# Designing a minibinder against an ArsR-family regulator

A lysine sits just beyond a strip of leucines and alanines on the target, a bacterial ArsR-family transcriptional regulator, placing a positive charge beside a nonpolar helix face.

Target sequence: MTEQSSSYLLADLERLQRAADILKTVAHPARLAIINFLEAGEQAVAQICKALGAPQPSISHHLGLMKAKGILSSRRNGSQVFYAVANKNVIEVIHCVRMHGQDSESCTAGSAPE

Starting minibinder, 66 residues: SEEKERNLMRTIREIVREFIKSGLYETARFILRLFRRPLEKIPGAEELLRVIDKLERIVEKAAAAS

This is the structural model for those sequences.
């Protein structure tokens, strides 16, 4: 591999690694279900628990992990905490995974959000 | 670099392992295709593509055993 080819590969590998890290974090049925619920907008923790039929400690664990990885963001409003997907590009990557690439050739790991 | 290639291969293996554990074989196949497509367009990615080939065979073996 030439010096130019190494440079090219390194930049592409870094982009692919970012996509892989997102996918690794969401490669869990409960986390995918949470993200699917959040596609329409932010939701309070209680609403997420109700929609998924799951205990709050379990949901809060998944939310905290995804927040720590930068996939979700949160805000507090009084006694409630609301979660949302952190940006549009994360939604697009996760949507492609959920759709299994059925509708578009543009769904590739190389398109991972910044 | 070889370190970044190794890191990517490890991460993809972990993703595939998690989906196999969950019985989500079609999702595992799709994930491998997601990585295969861009890698086929990158000069020097032949070793990574061999890892993808190996993981595809592992997914199919697990699916057949289910």
């Amino acid at each position: 591999m030439t010096e130019q080819s190494s440079s090219y590969l390194l930049a592409d590998l870094e982009r692919l690694q970012r996509a892989a890290d997102i996918l690794k974090t969401v490669a869990h049925p409960a986390r995918l279900a949470i993200i699917n619920f959040l596609e329409a907008g932010e939701q309070a923790v209680a609403q997420i628990c109700k929609a998924l039929g799951a205990p709050q400690p379990s949901i809060s664990h998944h939310l905290g992990l995804m927040k720590a990885k930068g996939i979700l963001s949160s805000r507090r409003n009084g006694s409630q905490v609301f979660y949302a997907v952190a940006n549009k590009n994360v939604i697009e990557v996760i949507h492609c995974v959920r759709m299994h690439g059925q509708d578009s050739e543009s769904c590739t790991a190389g398109s991972a959000p910044e | 670099s070889e370190e970044k290639e190794r890191n990517l291969m490890r991460t993809i293996r972990e993703i595939v392992r998690e989906f196999i554990k969950s019985g989500l074989y079609e999702t595992a196949r799709f994930i491998l295709r997601l990585f295969r497509r861009p890698l086929e367009k990158i000069p020097g990615a032949e070793e990574l593509l061999r890892v993808i080939d190996k993981l595809e065979r592992i997914v199919e073996k697990a699916a057949a055993a289910s």

All structures and changes in binding here come from computation, not measurement. Edits always refer to the binder, and each candidate is compared with its parent, the best design up to that point.

At the start, binder Leu8, Ile15 and Phe35 together cover target Leu16, Ala20 and Leu23. Binder Glu14 pairs with the lysine, target Lys24, and binder Phe30 reaches a second patch around target Cys96.

## The nonpolar strip and its borders

Asn7Gln lengthens a side chain in the binder's first helix that only grazes target Gln17. Predicted binding is essentially unchanged, and the parent stays. The longer amide rests against target Gln17, but binder Lys4 loses its salt bridge to target Glu14, so gains and losses may cancel.

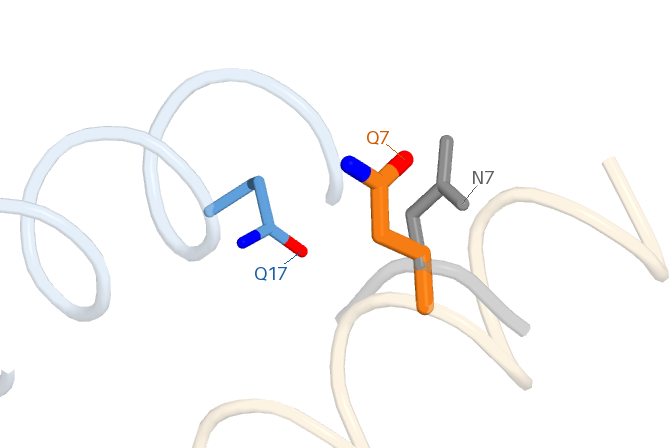
Asn7Gln beside target Gln17, with the old side chain gray, the new one orange and the target blue. Dashes in these pictures mark polar contacts in a single prediction; the description keeps to bonds found in a majority of the models.

Glu18Val/Phe19Met/Phe30His changes two residues near target Ala27 and a ring lying against target Cys96, Val97 and His100. The modelled interaction is about as strong as before, and the edits are dropped. Binder Met19 still meets target Ala27. Binder His30 gives up some nonpolar contact for a hydrogen bond to the target His100 backbone, possibly an even trade.

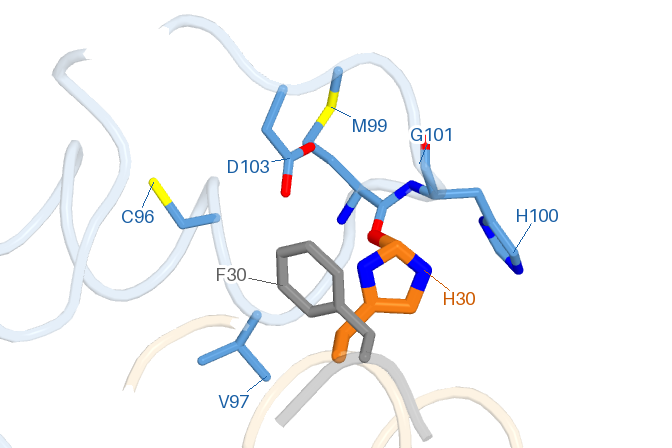
Phe30His near target Cys96, Val97 and His100.

Ile15Val/Phe19Ile/Ala45Ile alters the isoleucine contacting target Ala20, Leu23 and Lys24, the ring on target Ala27, and a loop alanine brushing target Leu9. Predicted binding is greatly reduced, so the parent stays. No reliable bound arrangement emerges. Smaller, beta-branched side chains at positions 15 and 19 may underfill the interface, though no edit is isolated.

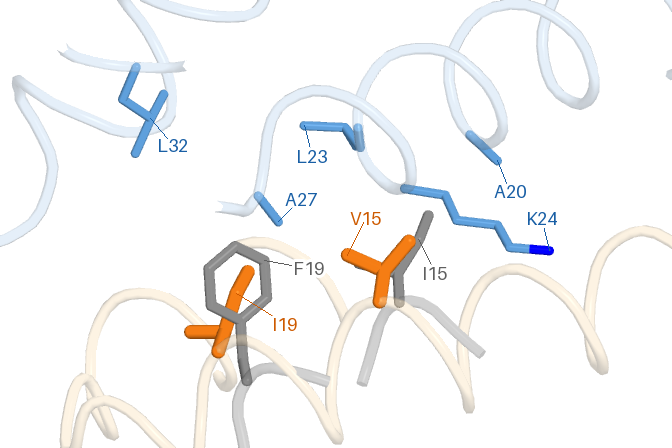
Ile15Val and Phe19Ile with target Ala20, Leu23, Lys24 and Ala27.

Lys4Arg/Pro38Ile replaces the lysine touching target Leu10 and Glu14 and a second-helix proline on target Leu16. The modelled interaction gets weaker, and neither edit is kept. The old contacts survive, including the salt bridge, and binder Ile38 also reaches target Thr108, so the contacts do not explain the loss.

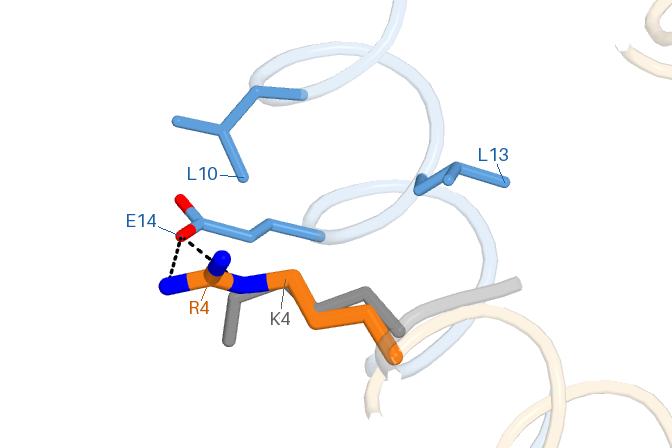
Lys4Arg beside target Leu10, Leu13 and Glu14.

Glu5Lys/Phe35Arg reverses a charge beside target Leu13 and replaces the ring covering target Leu16, Ala20 and Leu23. Predicted binding falls sharply, and the parent remains. The binder cannot be placed with confidence. A charge on the nonpolar strip is the likelier cause, since burying arginine is costly.

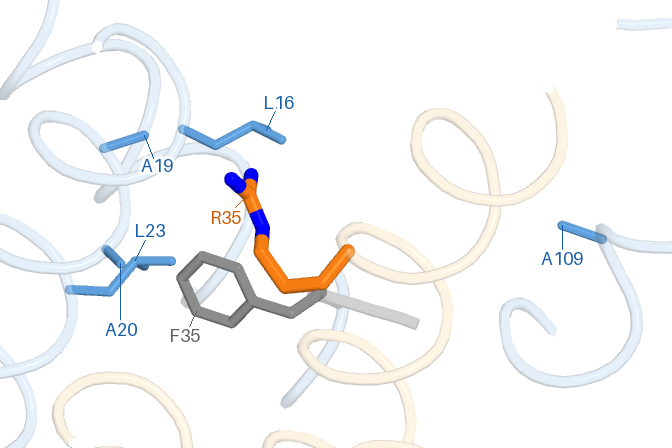
Phe35Arg with target Leu16, Ala20 and Leu23.

Leu8Glu/Glu14Gln/Ala45Gly changes the leucine on target Leu16, the salt-bridge partner of target Lys24 and the alanine near target Leu9. The modelled interaction gets far weaker, and the candidate is discarded. There is again no dependable complex to inspect. A carboxylate against the nonpolar strip is a plausible cause, although the other edits may contribute.

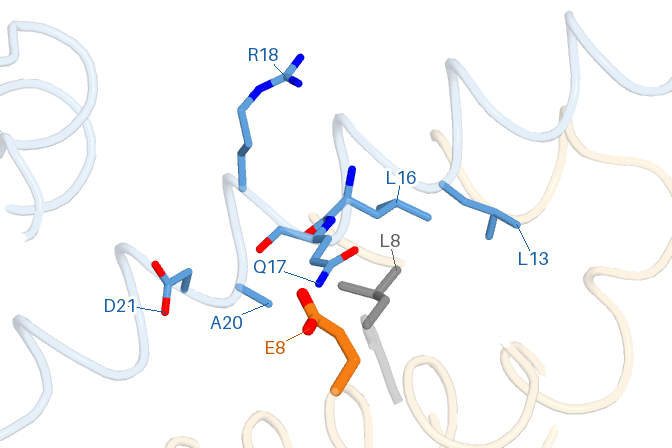
Leu8Glu among target Leu13, Leu16, Gln17 and Ala20.

## Around target Lys24 and the target's tail

Glu5Asp/Glu14Asn shortens the glutamates that meet target Leu13 and Lys24. The result is a large reduction in predicted binding, and the parent stays. The binder shifts: its Asp5 hardly reaches target Leu13, its Asn14 touches target Lys24 without a salt bridge, and its Phe30 leaves target His100. Shorter reach may matter, but the edits cannot be separated.

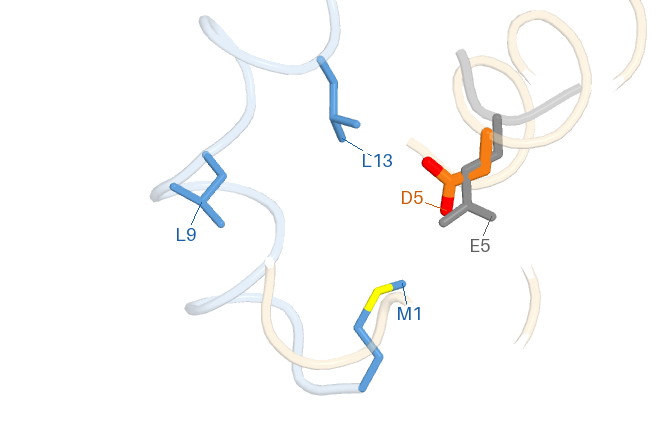
Glu5Asp near target Leu9 and Leu13.

Glu14Gln/Glu18Asp/Leu34Phe changes the partner of target Lys24 and two residues that skim target Ala27 and Leu23. Predicted binding is about the same, so none is carried forward. Binder Gln14 hydrogen-bonds to target Lys24. Binder Phe34 lies against target Leu23 and the tail from Cys107 to Ala109, with a backbone hydrogen bond to the last. The added packing may offset the lost charge pair.

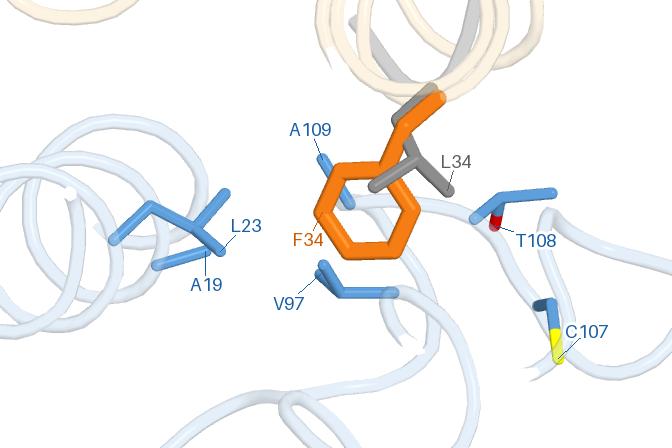
Leu34Phe with target Leu23, Cys107, Thr108 and Ala109.

Asn7Arg/Glu18Arg/Leu34Phe enlarges three residues that make only glancing contact with target Gln17, Ala27 and Leu23, respectively. Predicted binding is improved, and this candidate becomes the parent. Binder Arg7 forms a salt bridge with target Asp21. Binder Arg18 contacts target Lys24 and Ala27 and hydrogen-bonds to that lysine's backbone despite nearby positive charges, while binder Glu14 loses its salt bridge. Binder Phe34 sits as in the previous candidate, which suggests the arginines contribute, though neither is tested alone.

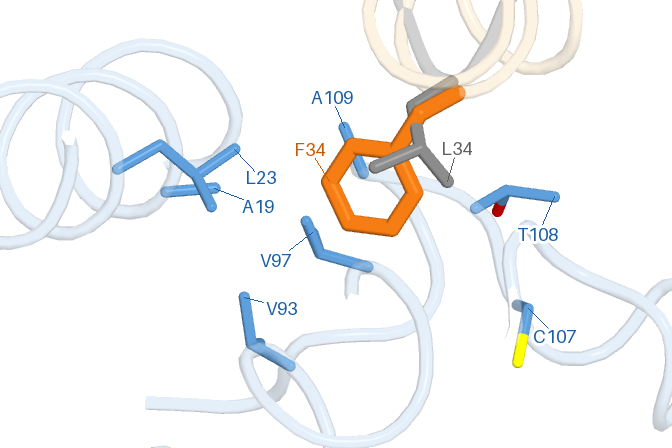
Leu34Phe amid target Leu23, Val93, Val97 and Cys107 to Ala109.

Phe34Lys replaces the newly added ring on target Leu23 and the tail. The modelled interaction gets stronger, giving a new parent. Binder Lys34 hydrogen-bonds to target Asn89 and forms a salt bridge with target Glu92. The binder also shifts, bringing its Leu24 and Thr27 onto target Val97. This single edit accounts for the gain, probably through both the charge pair and the new seating.

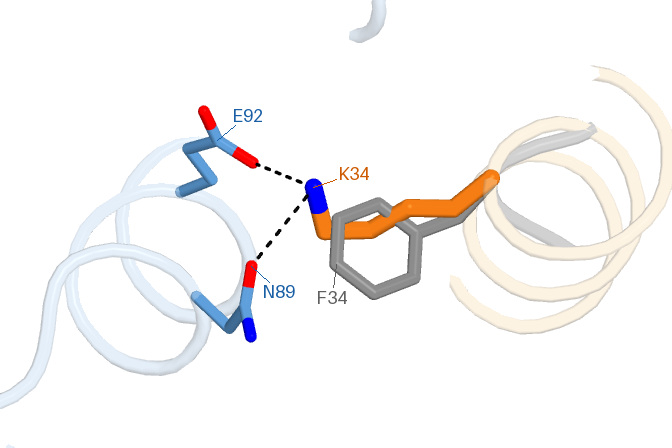
Phe34Lys beside target Asn89 and Glu92, with the old binder overlaid on the new pose.

## Around target Gln17, Ala27 and Cys96

Leu8Thr/Thr11Gln changes the leucine on target Leu16 and Gln17, and the threonine that hydrogen-bonds to target Gln17 and touches target Ala20 and Lys24. Predicted binding is much reduced, and the parent stays. The binder moves, its Thr8 meets target Leu13 instead of Leu16, and its Arg7 loses target Asp21. Both candidates with a polar position 8 fare badly, consistent with a need for nonpolar bulk there, though both carry other edits.

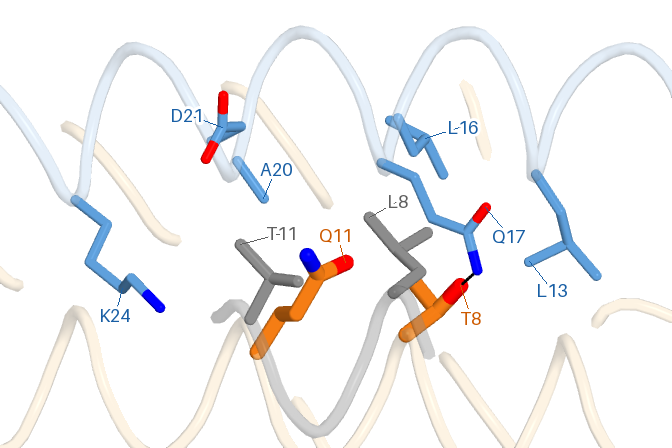
Leu8Thr/Thr11Gln with target Leu13, Leu16, Gln17 and Ala20.

Arg18Lys/Glu26Tyr/Arg33Lys alters the arginine on target Lys24 and Ala27, a glutamate on target Cys107 and an arginine grazing target Thr108. The modelled interaction hardly changes, and the edits are dropped. Binder Lys18 keeps the packing but not the backbone hydrogen bond, binder Tyr26 meets target Cys96 and His100, and binder Glu14 regains its salt bridge. These exchanges may balance.

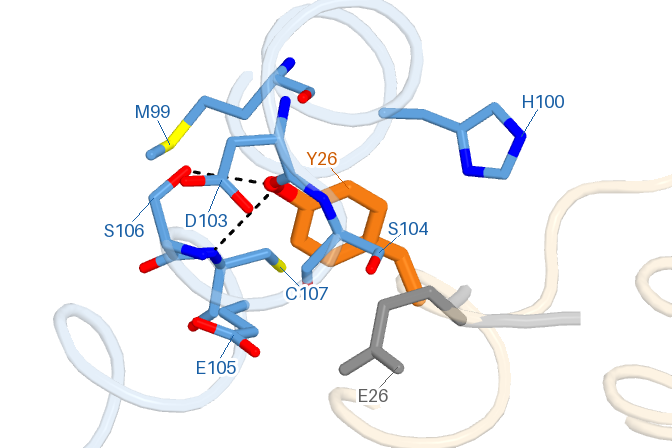
Glu26Tyr near target His100 and Cys107.

Glu2Gln/Glu5Lys/Thr27Val changes a residue with no lasting contact, one on target Leu13 and one on target Cys96 and Val97. With predicted binding roughly unchanged, the parent remains. Binder Val27 keeps the threonine's contacts, suggesting the hydroxyl is dispensable, while binder Lys5 only brushes the target. Tolerance of Glu5Lys here points to Phe35Arg in the earlier loss, although the parents differ.

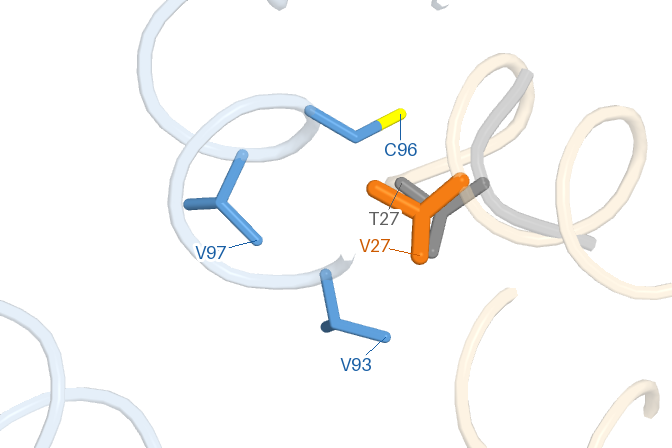
Thr27Val beside target Val93, Cys96 and Val97.

Arg7Lys/Ser22Met replaces the arginine contacting target Gln17 and Asp21 and a serine with no persistent contact. Predicted binding is improved, and both edits pass into the new parent. Binder Lys7 stays on target Gln17 without the salt bridge, while binder Met22 reaches target Ala27, Pro29 and Leu32. Covering this nonpolar patch with a flexible side chain is the likely benefit, though the edits are not tested separately.

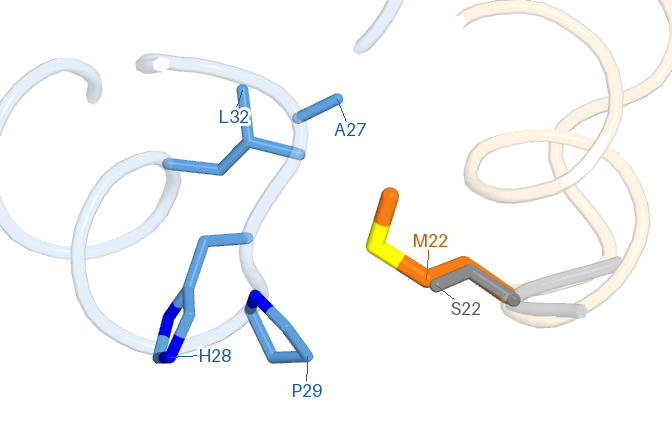
Ser22Met with target Ala27, His28, Pro29 and Leu32.

## The rim near target Leu16 and Pro113

Pro38Val replaces the proline lying against target Leu16, Ala112 and Pro113. The modelled interaction holds about level, and the parent stays. Binder Val38 keeps only target Leu16, so the tail contacts at this position may add little.

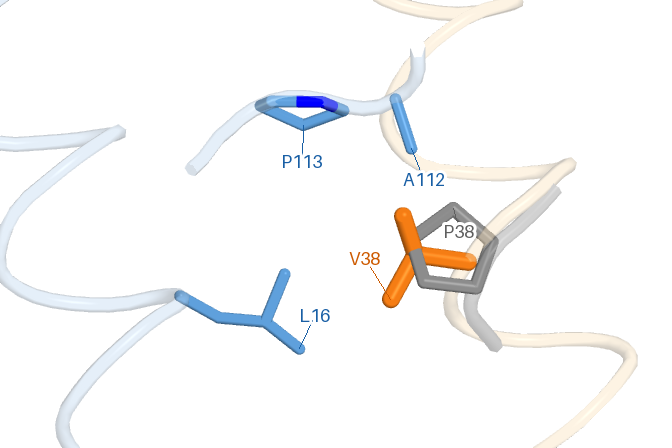
Pro38Val near target Leu16, Ala112 and Pro113.

Lys7Leu/Arg37Val changes the lysine on target Gln17 and an arginine hydrogen-bonded to the target Gly110 backbone. Predicted binding is effectively unchanged, and neither edit is kept. Binder Leu7 still rests on target Gln17, while binder Val37 makes no stable contact, suggesting that neither charge is essential.

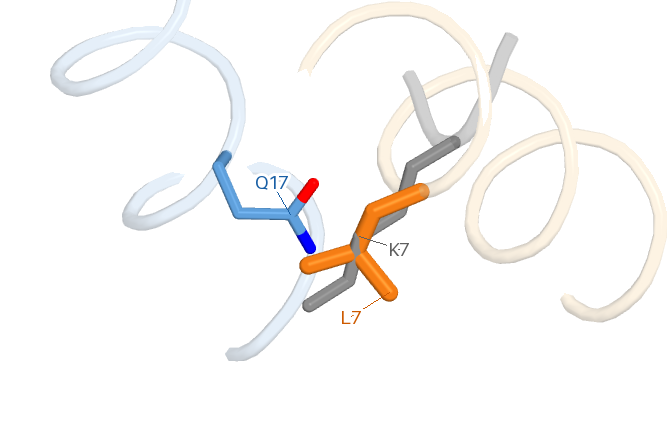
Lys7Leu beside target Gln17.

## The whole interface

The best design carries Asn7Lys/Glu18Arg/Ser22Met/Leu34Lys relative to the start. Its predicted binding is greatly improved, and its interface is modelled with confidence.

Final sequence: SEEKERKLMRTIREIVRRFIKMGLYETARFILRKFRRPLEKIPGAEELLRVIDKLERIVEKAAAAS

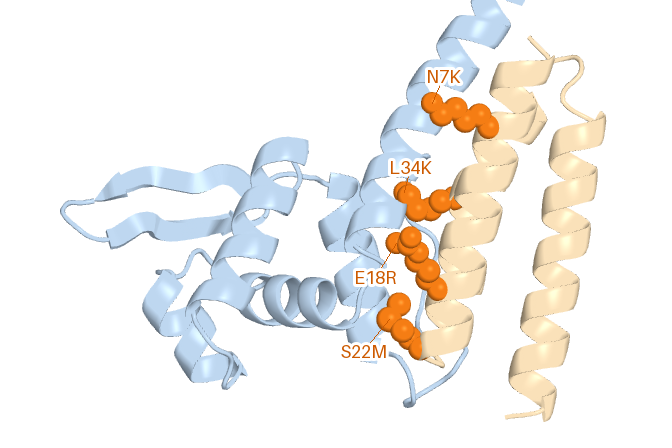
The final complex, with the target pale blue, the binder pale orange and side chains that differ from the start as orange spheres.

The predictions favor large nonpolar side chains at binder positions 8, 15 and 35 over target Leu16, Ala20 and Leu23, with binder Thr11 hydrogen-bonding to target Gln17. Around that core, the clearest evidence supports a lysine at position 34, facing target Asn89 and Glu92. Combined edits also support a methionine at 22 for the patch around target Pro29, and a long basic residue at 18 lying along target Lys24. Binder positions 7, 26 and 37 appear permissive.

The changes to avoid, all seen in combination with others, are charged or polar residues at 8, charge at 35, smaller beta-branched residues at 15 and 19, and shortening 5 and 14 together. Each accompanies a large loss of predicted binding.